# An antibody Fv against a DUF1876 domain-containing protein

An arginine stood out among the aspartates of a helical face on the target, a DUF1876 domain-containing protein from Actinomycetes. That face and the neighboring strands formed the site for an antibody Fv. Nothing here was measured: all structures and effects came from a structure prediction model.

Target sequence: MQAKQWTVQIFISEDGDETHARAVLTTRDTSTVTGRGVARKNPVDRSIPEIGDELAVSRALEDLAIRLHDVASDDIVQLAGPVLR

Starting Fv: VH: QVQLVQSGGGVVQPRRSLRLSCAASGFTFEDKIMHWVRQAPGKGLEWVAVILYDRGLTYYADSVKGRFTVSRDNSKNTLYLQMNSLRAEDTSVYYCARQKPFSGRSPIYVWALDTWGQGTLVTVSS VL: QPVLTQPPSASGSPGQRVTISCSGSSSNIEDEAINWYQQLPGTAPKLLIYSNNNRRSGVPDRFSGSKSGTSASLAISGLQSEDEAVYYCAAEDGNHPSSWVFGGGTKLTVL

Co-folded model of the target and the binder:
């Protein structure tokens, strides 16, 4: 059995009252796919200081999954590979 | 060959409804992210809506949220835009477009609207 | 709300080089891939350049794109009369995944 390892790096930044996250998937062949997410601190919802990070990262990972599906489904990728499982 | 053919436009009165259709061929429609983009006469392009692949999540521009609904029928390879409570400012040519990933340099994937339908004119006038 | 700003018009004579700019904030241009679309009169837009500087297959090499910081540019060398069109820059909206922002468009006139 051949195992493969991929990595996801998550970068989080603050921009005013917004938390931005990027989830960068790197495969072993150096291809990258990036998902992005944003969470806004609600002016009336100030009681949970870490909720912005988790929500932004969650949204970035959801976006990454959608984009990875789109890459896997692309007709050019399917046509360009002579060995397509 | 990849093709998007649109239909369903016309002249309607304010507060009425209209449904646009966009028939796809030449690709696996159910796996593609699809968009609507509009252009008012003599104006620039305005993004309207997106529907993600199968069972798709949808997102809308603030200007149409609550009034427009994007949907798809994968068995007919057709994208729809249901436009309710139409206003004069909705007068535009409406384009459907396919989103496609591209491998950039240093194999970084990016996205663009690679294929557009021919456009359908919707005129909202009293 | 992210905004991509383009000059409303540009012009050049046949054979010359014309550059069309696209400006935005750090969050909508510096971090996002910029695409360029050509819209010939009475037709649908067509993708010319994706990811800042990659020509789509079939686009002549006299079209080129670049990005630096918060500014992107489309350059057209060897200008021809059929290049007369409106050119749009576009980027994904960093605040709303899977949504797009278009510049206001630049109407290119060939003199």
């Amino acid at each position: 059995m051949q195992a493969k390892q991929w990595t996801v790096q998550i970068f989080i930044s603050e921009d005013g009252d917004e938390t931005h996250a990027r989830a960068v998937l790197t495969t072993r062949d150096t291809s990258t796919v990036t998902g992005r997410g944003v969470a806004r601190k609600n002016p009336v919802d100030r009681s949970i200081p870490e909720i912005g990070d988790e929500l932004a990262v969650s949204r970035a990972l959801e976006d990454l999954a959608i984009r990875l599906h789109d890459v896997a489904s692309d007709d050019i990728v399917q046509l360009a590979g002579p060995v397509l499982r | 060959q990849v093709q998007l053919v649109q239909s369903g436009g016309g002249v309607v009165q304010p507060r009425r409804s209209l449904r646009l259709s966009c028939a796809a061929s030449g690709f696996t429609f159910e796996d593609k992210i699809m968009h609507w983009v509009r252009q008012a006469p003599g104006k620039g392009l305005e993004w309207v809506a997106v529907i993600l692949y199968d069972r798709g999540l949808t997102y809308y521009a603030d200007s149409v949220k609550g009034r427009f609904t994007v949907s798809r029928d994968n068995s007919k390879n057709t994208l729809y835009l249901q436009m309710n409570s139409l206003r004069a400012e909705d007068t535009s040519v409406y384009y459907c477009a396919r989103q496609k990933p591209f491998s950039g340099r240093s194999p970084i994937y990016v996205w663009a609207l690679d294929t557009w339908g021919q456009g359908t004119l919707v005129t909202v006038s009293s | 709300q992210p905004v991509l700003t383009q000059p409303p018009s540009a012009s050049g004579s046949p054979g010359q080089r014309v550059t069309i700019s696209c400006s935005g904030s750090s969050s909508n241009i510096e971090d996002e891939a910029i695409n360029w679309y050509q819209q010939l009169p009475g037709t649908a837009p067509k993708l010319l350049i994706y990811s800042n500087n990659n020509r789509r297959s079939g686009v002549p090499d006299r079209f080129s794109g670049s990005k630096s910081g918060t500014s992107a540019s489309l350059a057209i060398s060897g200008l021809q009369s059929e290049d007369e069109a409106v050119y749009y820059c576009a980027a994904e909206d960093g605040n709303h995944p899977s949504s797009w922002v278009f510049g206001g468009g630049t109407k290119l006139t060939v003199l």

Antibody residues are labeled VH or VL and numbered sequentially along each chain; unlabeled residues belong to the target. Each step applied swaps to the current lead and was compared with it.

## The heavy-chain loops on the helix

Step 1 combined VH p.Lys100Gly, p.Pro107Thr and p.Trp111Glu, and the predicted effect was strongly negative. The variant could not be placed reliably, and the starting design stayed. All three positions lay in CDR-H3. VH Lys100 had formed a salt bridge with Asp74, and VH Pro107 had made a backbone hydrogen bond with Thr32. VH Trp111 had rested on Arg67 and Val71 while hydrogen-bonding to Asp70. Losing a positive charge and adding a negative one plausibly clashed with this acidic helix, though no swap was isolated.

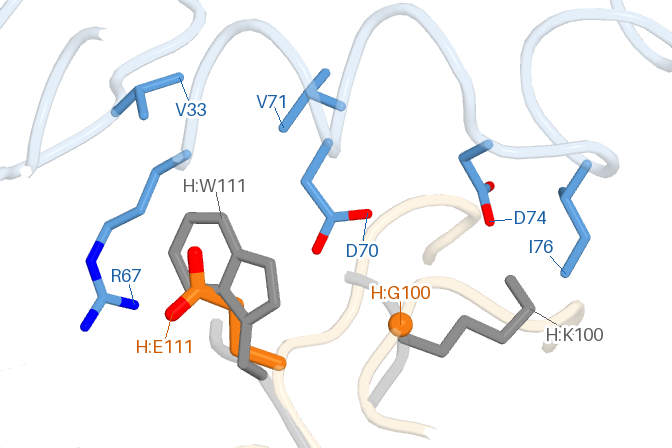
VH p.Trp111Glu and p.Lys100Gly laid onto the earlier pose near Arg67, Asp70, Val71 and Asp74, with old side chains gray, new ones orange and target residues blue. Only one of the repeated predictions is pictured each time, with dashes for its possible hydrogen bonds; only those that persist from model to model count as bonds in the text.

In step 2, VH p.Asp31Glu with p.Ile108Ser was computed to be favorable. In CDR-H1, VH Asp31 had only leaned on Ser73. The longer glutamate kept that contact and reached His69 with a hydrogen bond, while its backbone bonded to Ser73. In CDR-H3, VH Ser108 settled against Thr32, which the isoleucine had only grazed. Either polar fit may have helped, despite VL Pro97 leaving Asp63. Both swaps entered the current lead.

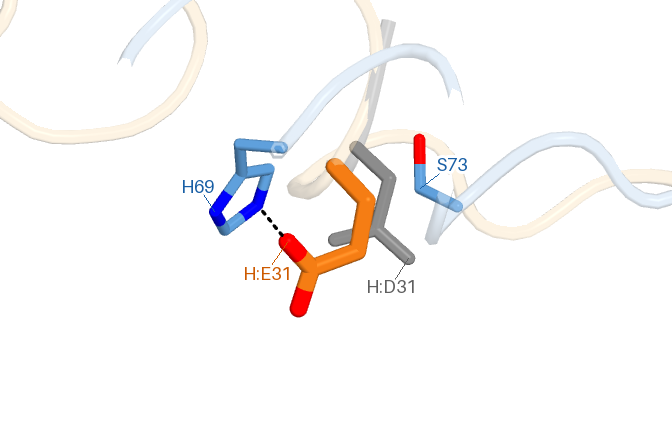
VH p.Asp31Glu with His69 and Ser73.

## The light chain and the charged residues

Step 3, VH p.Leu57Tyr with VL p.Gly94His, scored level with the current lead and was not kept. Neither residue at VH 57, in CDR-H2, engaged the target steadily. In CDR-L3, VL His94 lay against Arg36, which the glycine had hardly reached, but VL Glu32 lost its salt bridge to that arginine. The gain and loss may have canceled.

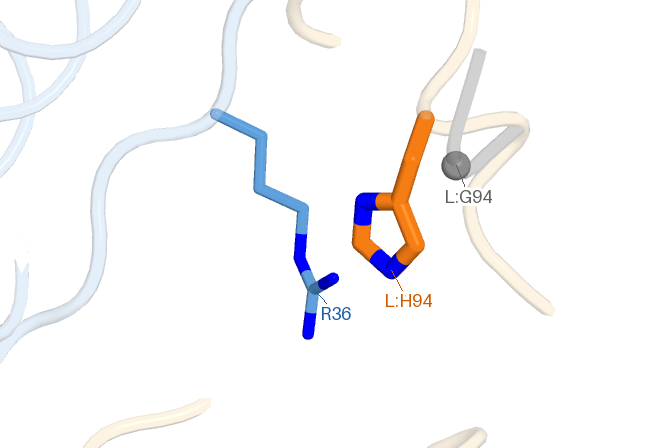
VL p.Gly94His with Arg36.

VH p.Lys32Arg and VL p.Glu92Gly, paired in step 4, were expected to hurt severely. No dependable pose emerged, and both were dropped. VH Lys32 had paired with Asp74, and VL Glu92 with Arg67. Arginine preserved the positive charge whereas glycine removed the acid altogether, making the VL swap the likelier cause, although the bulkier arginine could also have fitted poorly.

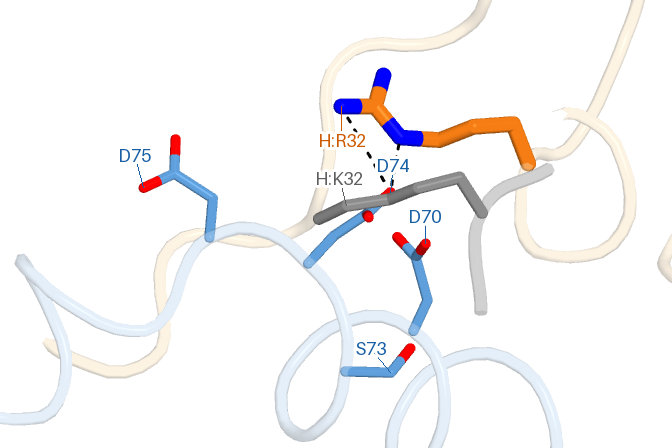
VH p.Lys32Arg with Asp70, Ser73, Asp74 and Asp75.

## CDR-H3 and CDR-L3 across helix and strands

Step 5 introduced VH p.Pro101Tyr and p.Asp114Glu, which were far inferior by the score and were discarded. The model found no trustworthy arrangement of the complex. VH Pro101 had nestled against Asp70, Val71 and Asp74, where a tyrosine ring may have lacked room. VH Asp114 had made no lasting target contact, though an effect on the loop's shape remained possible.

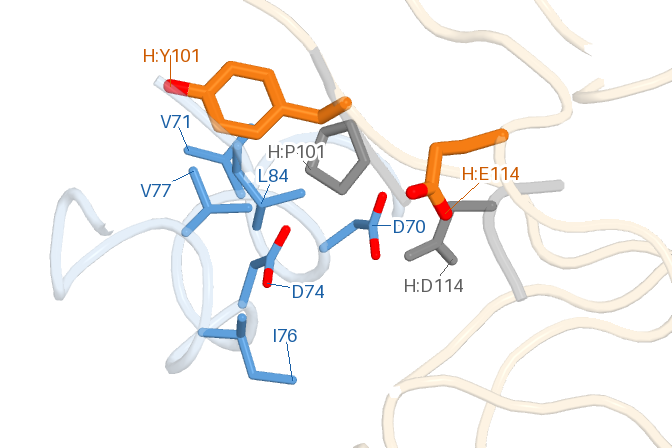
VH p.Pro101Tyr and p.Asp114Glu with Asp70, Val71, Asp74 and Ile76.

For step 6, VH p.Ile33Phe, VH p.Pro107Thr and VL p.Gly94Val together had a neutral predicted effect. VH Phe33 added Ile66 to the isoleucine's contact with Asp70. VH Thr107 preserved the backbone bond with Thr32, touched Ser31 and hydrogen-bonded to the backbone of Thr30. VL Val94 brushed Val38 instead of Arg36. The extra contacts brought no net gain, and none of the swaps was kept. Threonine's tolerance here suggested that the other two swaps had driven the loss in step 1.

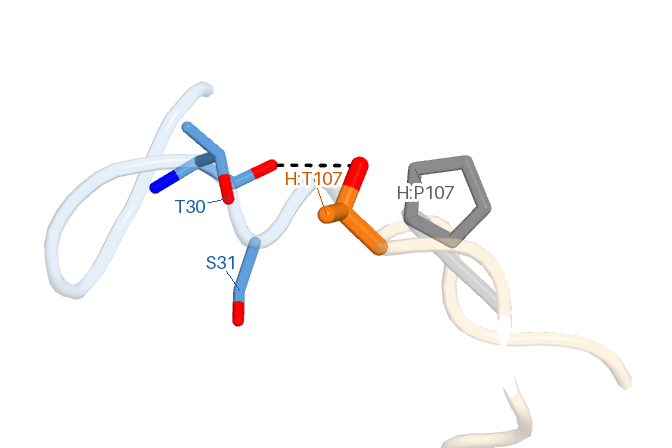
VH p.Pro107Thr with Thr30 and Ser31.

Step 7 brought together VH p.Ser103Leu, VL p.Gly94Phe and VL p.Ser98Trp, a set expected to help. VL Ser98 had scarcely reached Arg67, whereas tryptophan covered Ile66 and Arg67 and hydrogen-bonded to Asp63. VL Phe94 lay against Arg36. Aromatic rings suit the flat charged group and aliphatic stem of arginine, which may explain the gain. VH Leu103 made a faint new contact with Ser31, and VH Ile33 came away from Asp70. All three swaps were carried forward, their separate shares unknown.

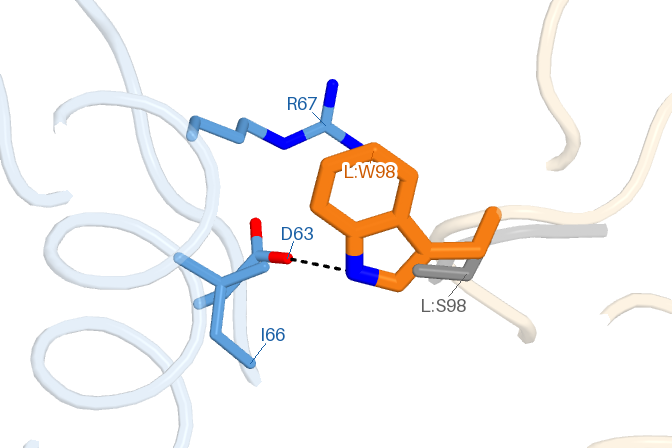
VL p.Ser98Trp with Asp63, Ile66 and Arg67.

The predicted effect of step 8, VH p.Gln99Phe with p.Pro107Met, was positive, and both joined the current lead. VH Phe99 lightly touched Arg67 and Asp70, where glutamine had held no stable contact. VH Met107 lay on Ser31 rather than the proline's Thr30 and retained the backbone bond with Thr32. VH Ser108 also gained a hydrogen bond to Thr32. Replacing the rigid proline may have let the loop settle along the strand, but these small changes explained the result only partly.

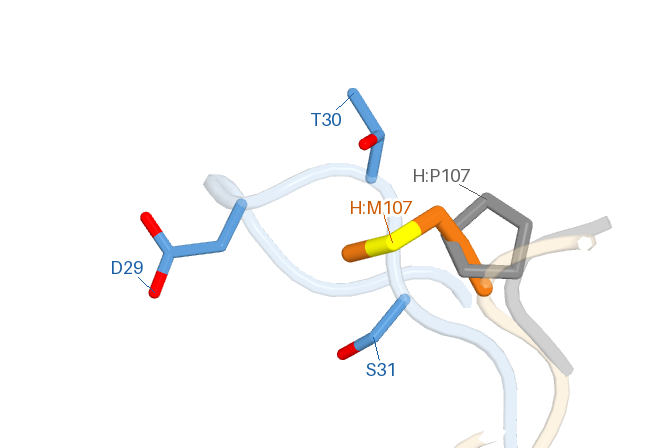
VH p.Pro107Met with Asp29, Thr30 and Ser31.

Step 9 paired VH p.Lys32Asp with p.Tyr109Gly and was computed to be highly unfavorable. Its pose was too uncertain to interpret, and the current lead stood. VH Lys32 had by then bridged Asp70 and Asp74, so aspartate would have faced like charges. VH Tyr109 had spanned Val33 on the strand and Val71 on the helix, with its backbone bonded to Thr32. Glycine offered no cover for those valines. Either change could have been enough.

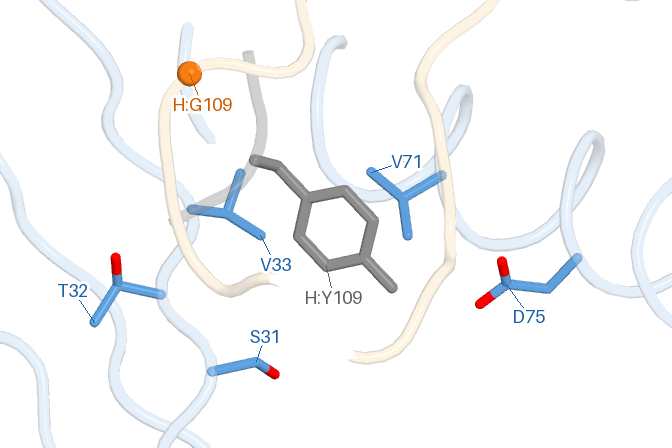
VH p.Tyr109Gly laid onto the earlier pose near Thr32, Val33 and Val71.

## CDR-H1, CDR-H2 and the rim of the site

VH p.Thr28Asn and p.Leu52Val, in step 10, were expected to make little difference. VH 28 stayed without a steady partner. VH Val52 sat more closely on Ile66 than leucine had, and VH Met107 picked up Thr30. Trading one aliphatic side chain for another apparently mattered little, and neither swap was retained.

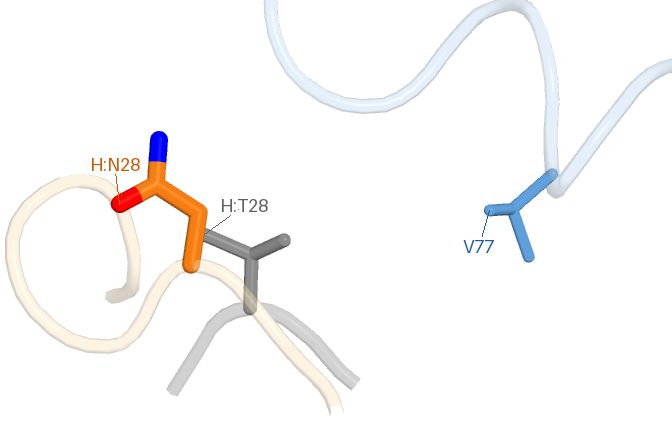
VH p.Thr28Asn with Val77.

Step 11, VH p.Tyr53Phe with VL p.Glu92Tyr, was inferior by the score and was set aside. VH Phe53 kept the tyrosine's contacts with Ile66 and His69 and added Asp70. VL Tyr92 gave up the salt bridge with Arg67, only skimming that residue and Asp63, and VL Trp98 also slipped off Arg67. VL Glu32 regained its bridge to Arg36 and VL Phe94 reached Gly37 and Val38, without making up the difference. Together with step 4, this pointed to a need for the acid at VL 92, though neither step tested it alone.

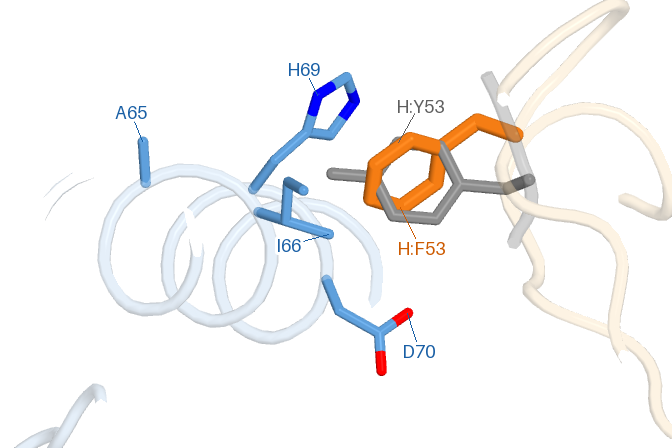
VH p.Tyr53Phe with Ile66, His69 and Asp70.

In step 12, VH p.Leu52Val with p.Ser108Arg left the score essentially unchanged, and neither was adopted. This time valine, like leucine, only grazed Ile66. VH Arg108 lost the serine's hydrogen bond to Thr32 and brought positive charge near Arg36. The contacts did not explain why this carried no clear penalty.

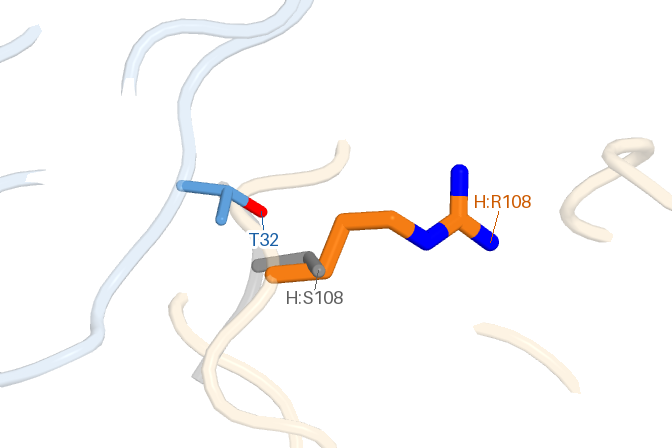
VH p.Ser108Arg with Thr32.

Step 13 tried VH p.Glu31His and VL p.Asn95Gln, with no appreciable predicted effect. VH His31 still leaned on Ser73 but lacked the glutamate's hydrogen bond to it, while VH Tyr53 gained one to His69, perhaps in compensation. VL Gln95 added a glancing contact with Glu18 to those asparagine had made with His20 and Val38. The current lead stayed.

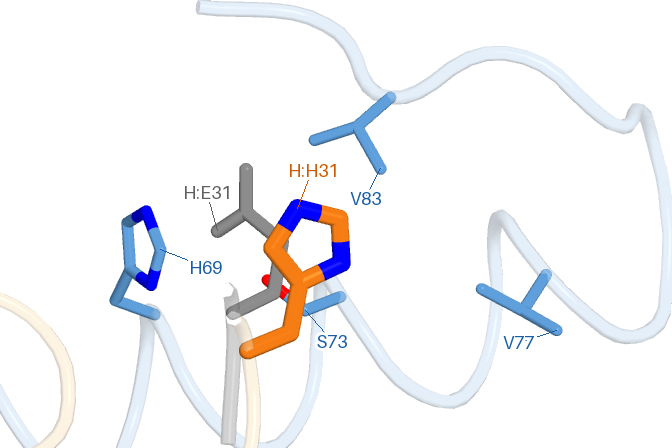
VH p.Glu31His with His69 and Ser73.

## The center of the interface and the Arg36 edge

VH p.Pro101Asn and p.Tyr109Ile made up step 14, which was computed to be neutral and was not carried forward. VH Asn101 stayed on Val71 and replaced the proline's packing on Asp70 and Asp74 with hydrogen bonds. VH Ile109 reproduced the tyrosine's contacts with Val33 and Val71 and its backbone bond with Thr32. Read alongside steps 5 and 9, this suggested that VH 101 suited a compact residue, and that VH 109 needed hydrophobic bulk but not necessarily a ring.

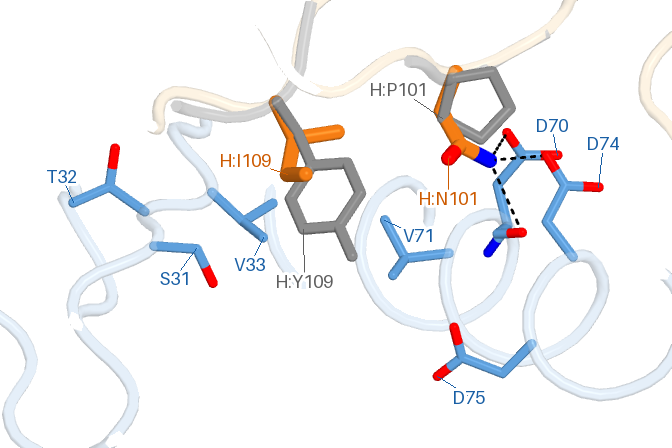
VH p.Pro101Asn and p.Tyr109Ile with Thr32, Val33, Asp70, Val71 and Asp74.

Step 15, VH p.Thr28Asn with p.Trp111Phe, was expected neither to help nor to hurt, so the current lead remained. VH Asn28 just reached Val77. VH Phe111 still covered Arg67 and Val71 but could not hydrogen-bond to Asp70, which VH Phe99 now pressed against. VH Glu31 lost its packing on Ser73, and VH Lys32 its bridge to Asp74. The aromatic surface at VH 111 seemed to matter more than the hydrogen bond.

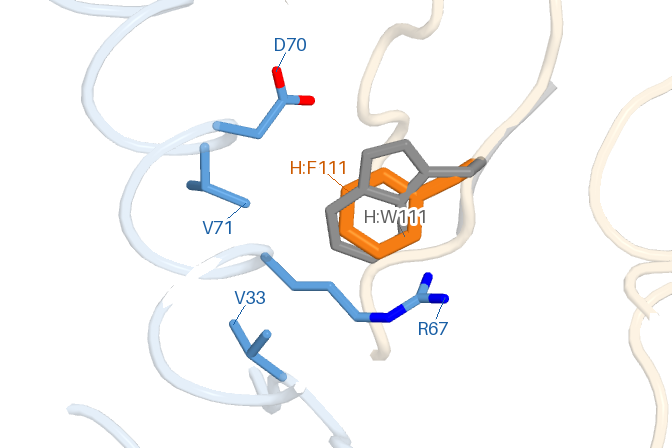
VH p.Trp111Phe with Arg67, Asp70 and Val71.

Step 16 combined the reversion VH p.Phe99Gln with VL p.Phe94Arg, and the predicted effect was negative. Glutamine lost the ring's light contacts with Arg67 and Asp70. VL Arg94 left Arg36, possibly repelled by it, and instead lay against His20 with a hydrogen bond. VL Trp98 recovered a hydrogen bond to Asp63 that had lapsed in the current lead. Losing either phenylalanine could have caused the decline, and neither swap was kept.

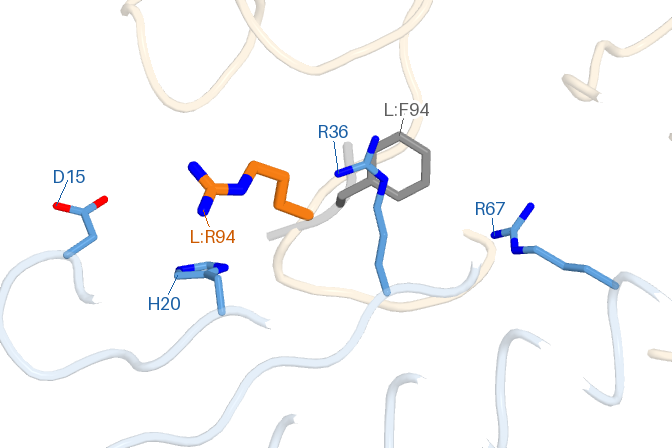
VL p.Phe94Arg with His20 and Arg36.

## The resulting Fv and what the site favored

The best design overall came from step 8. It carried VH p.Asp31Glu, p.Gln99Phe, p.Ser103Leu, p.Pro107Met and p.Ile108Ser, plus VL p.Gly94Phe and p.Ser98Trp. It was far superior to the start by the score, although its predicted interface was only moderately confident.

Final Fv: VH: QVQLVQSGGGVVQPRRSLRLSCAASGFTFEEKIMHWVRQAPGKGLEWVAVILYDRGLTYYADSVKGRFTVSRDNSKNTLYLQMNSLRAEDTSVYYCARFKPFLGRSMSYVWALDTWGQGTLVTVSS VL: QPVLTQPPSASGSPGQRVTISCSGSSSNIEDEAINWYQQLPGTAPKLLIYSNNNRRSGVPDRFSGSKSGTSASLAISGLQSEDEAVYYCAAEDFNHPWSWVFGGGTKLTVL

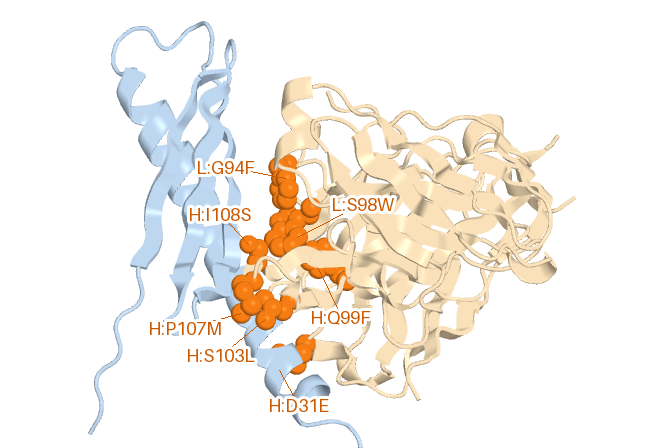
The whole final complex, with the target pale blue, the Fv pale orange and side chains that differ from the start as orange spheres.

The predictions favored matching the helix's charges, with lysines at VH 32 and VH 100 facing its Asp70 and Asp74 patch, and glutamate at VL 92 facing Arg67. They also favored aromatic cover: VH 111 on Arg67 and Val71, VL 98 on Ile66 and Arg67, VH 53 on Ile66 and His69, and VL 94 on Arg36, perhaps helped by phenylalanine at VH 99.

Along the strand, the favored designs bonded the backbones of VH 107 and VH 109 to Thr32 and laid a sizable hydrophobic side chain at VH 109 across Val33 and Val71. Proline or asparagine fitted at VH 101, while VH 28, 31, 52, 57 and 108 tolerated substitution.

Since swaps always came in groups, the cautions were inferences. The predictions argued against acids at VH 32 or VH 111, glycine at VH 100 or VH 109, a large ring at VH 101, arginine at VL 94, and removal of the acid at VL 92.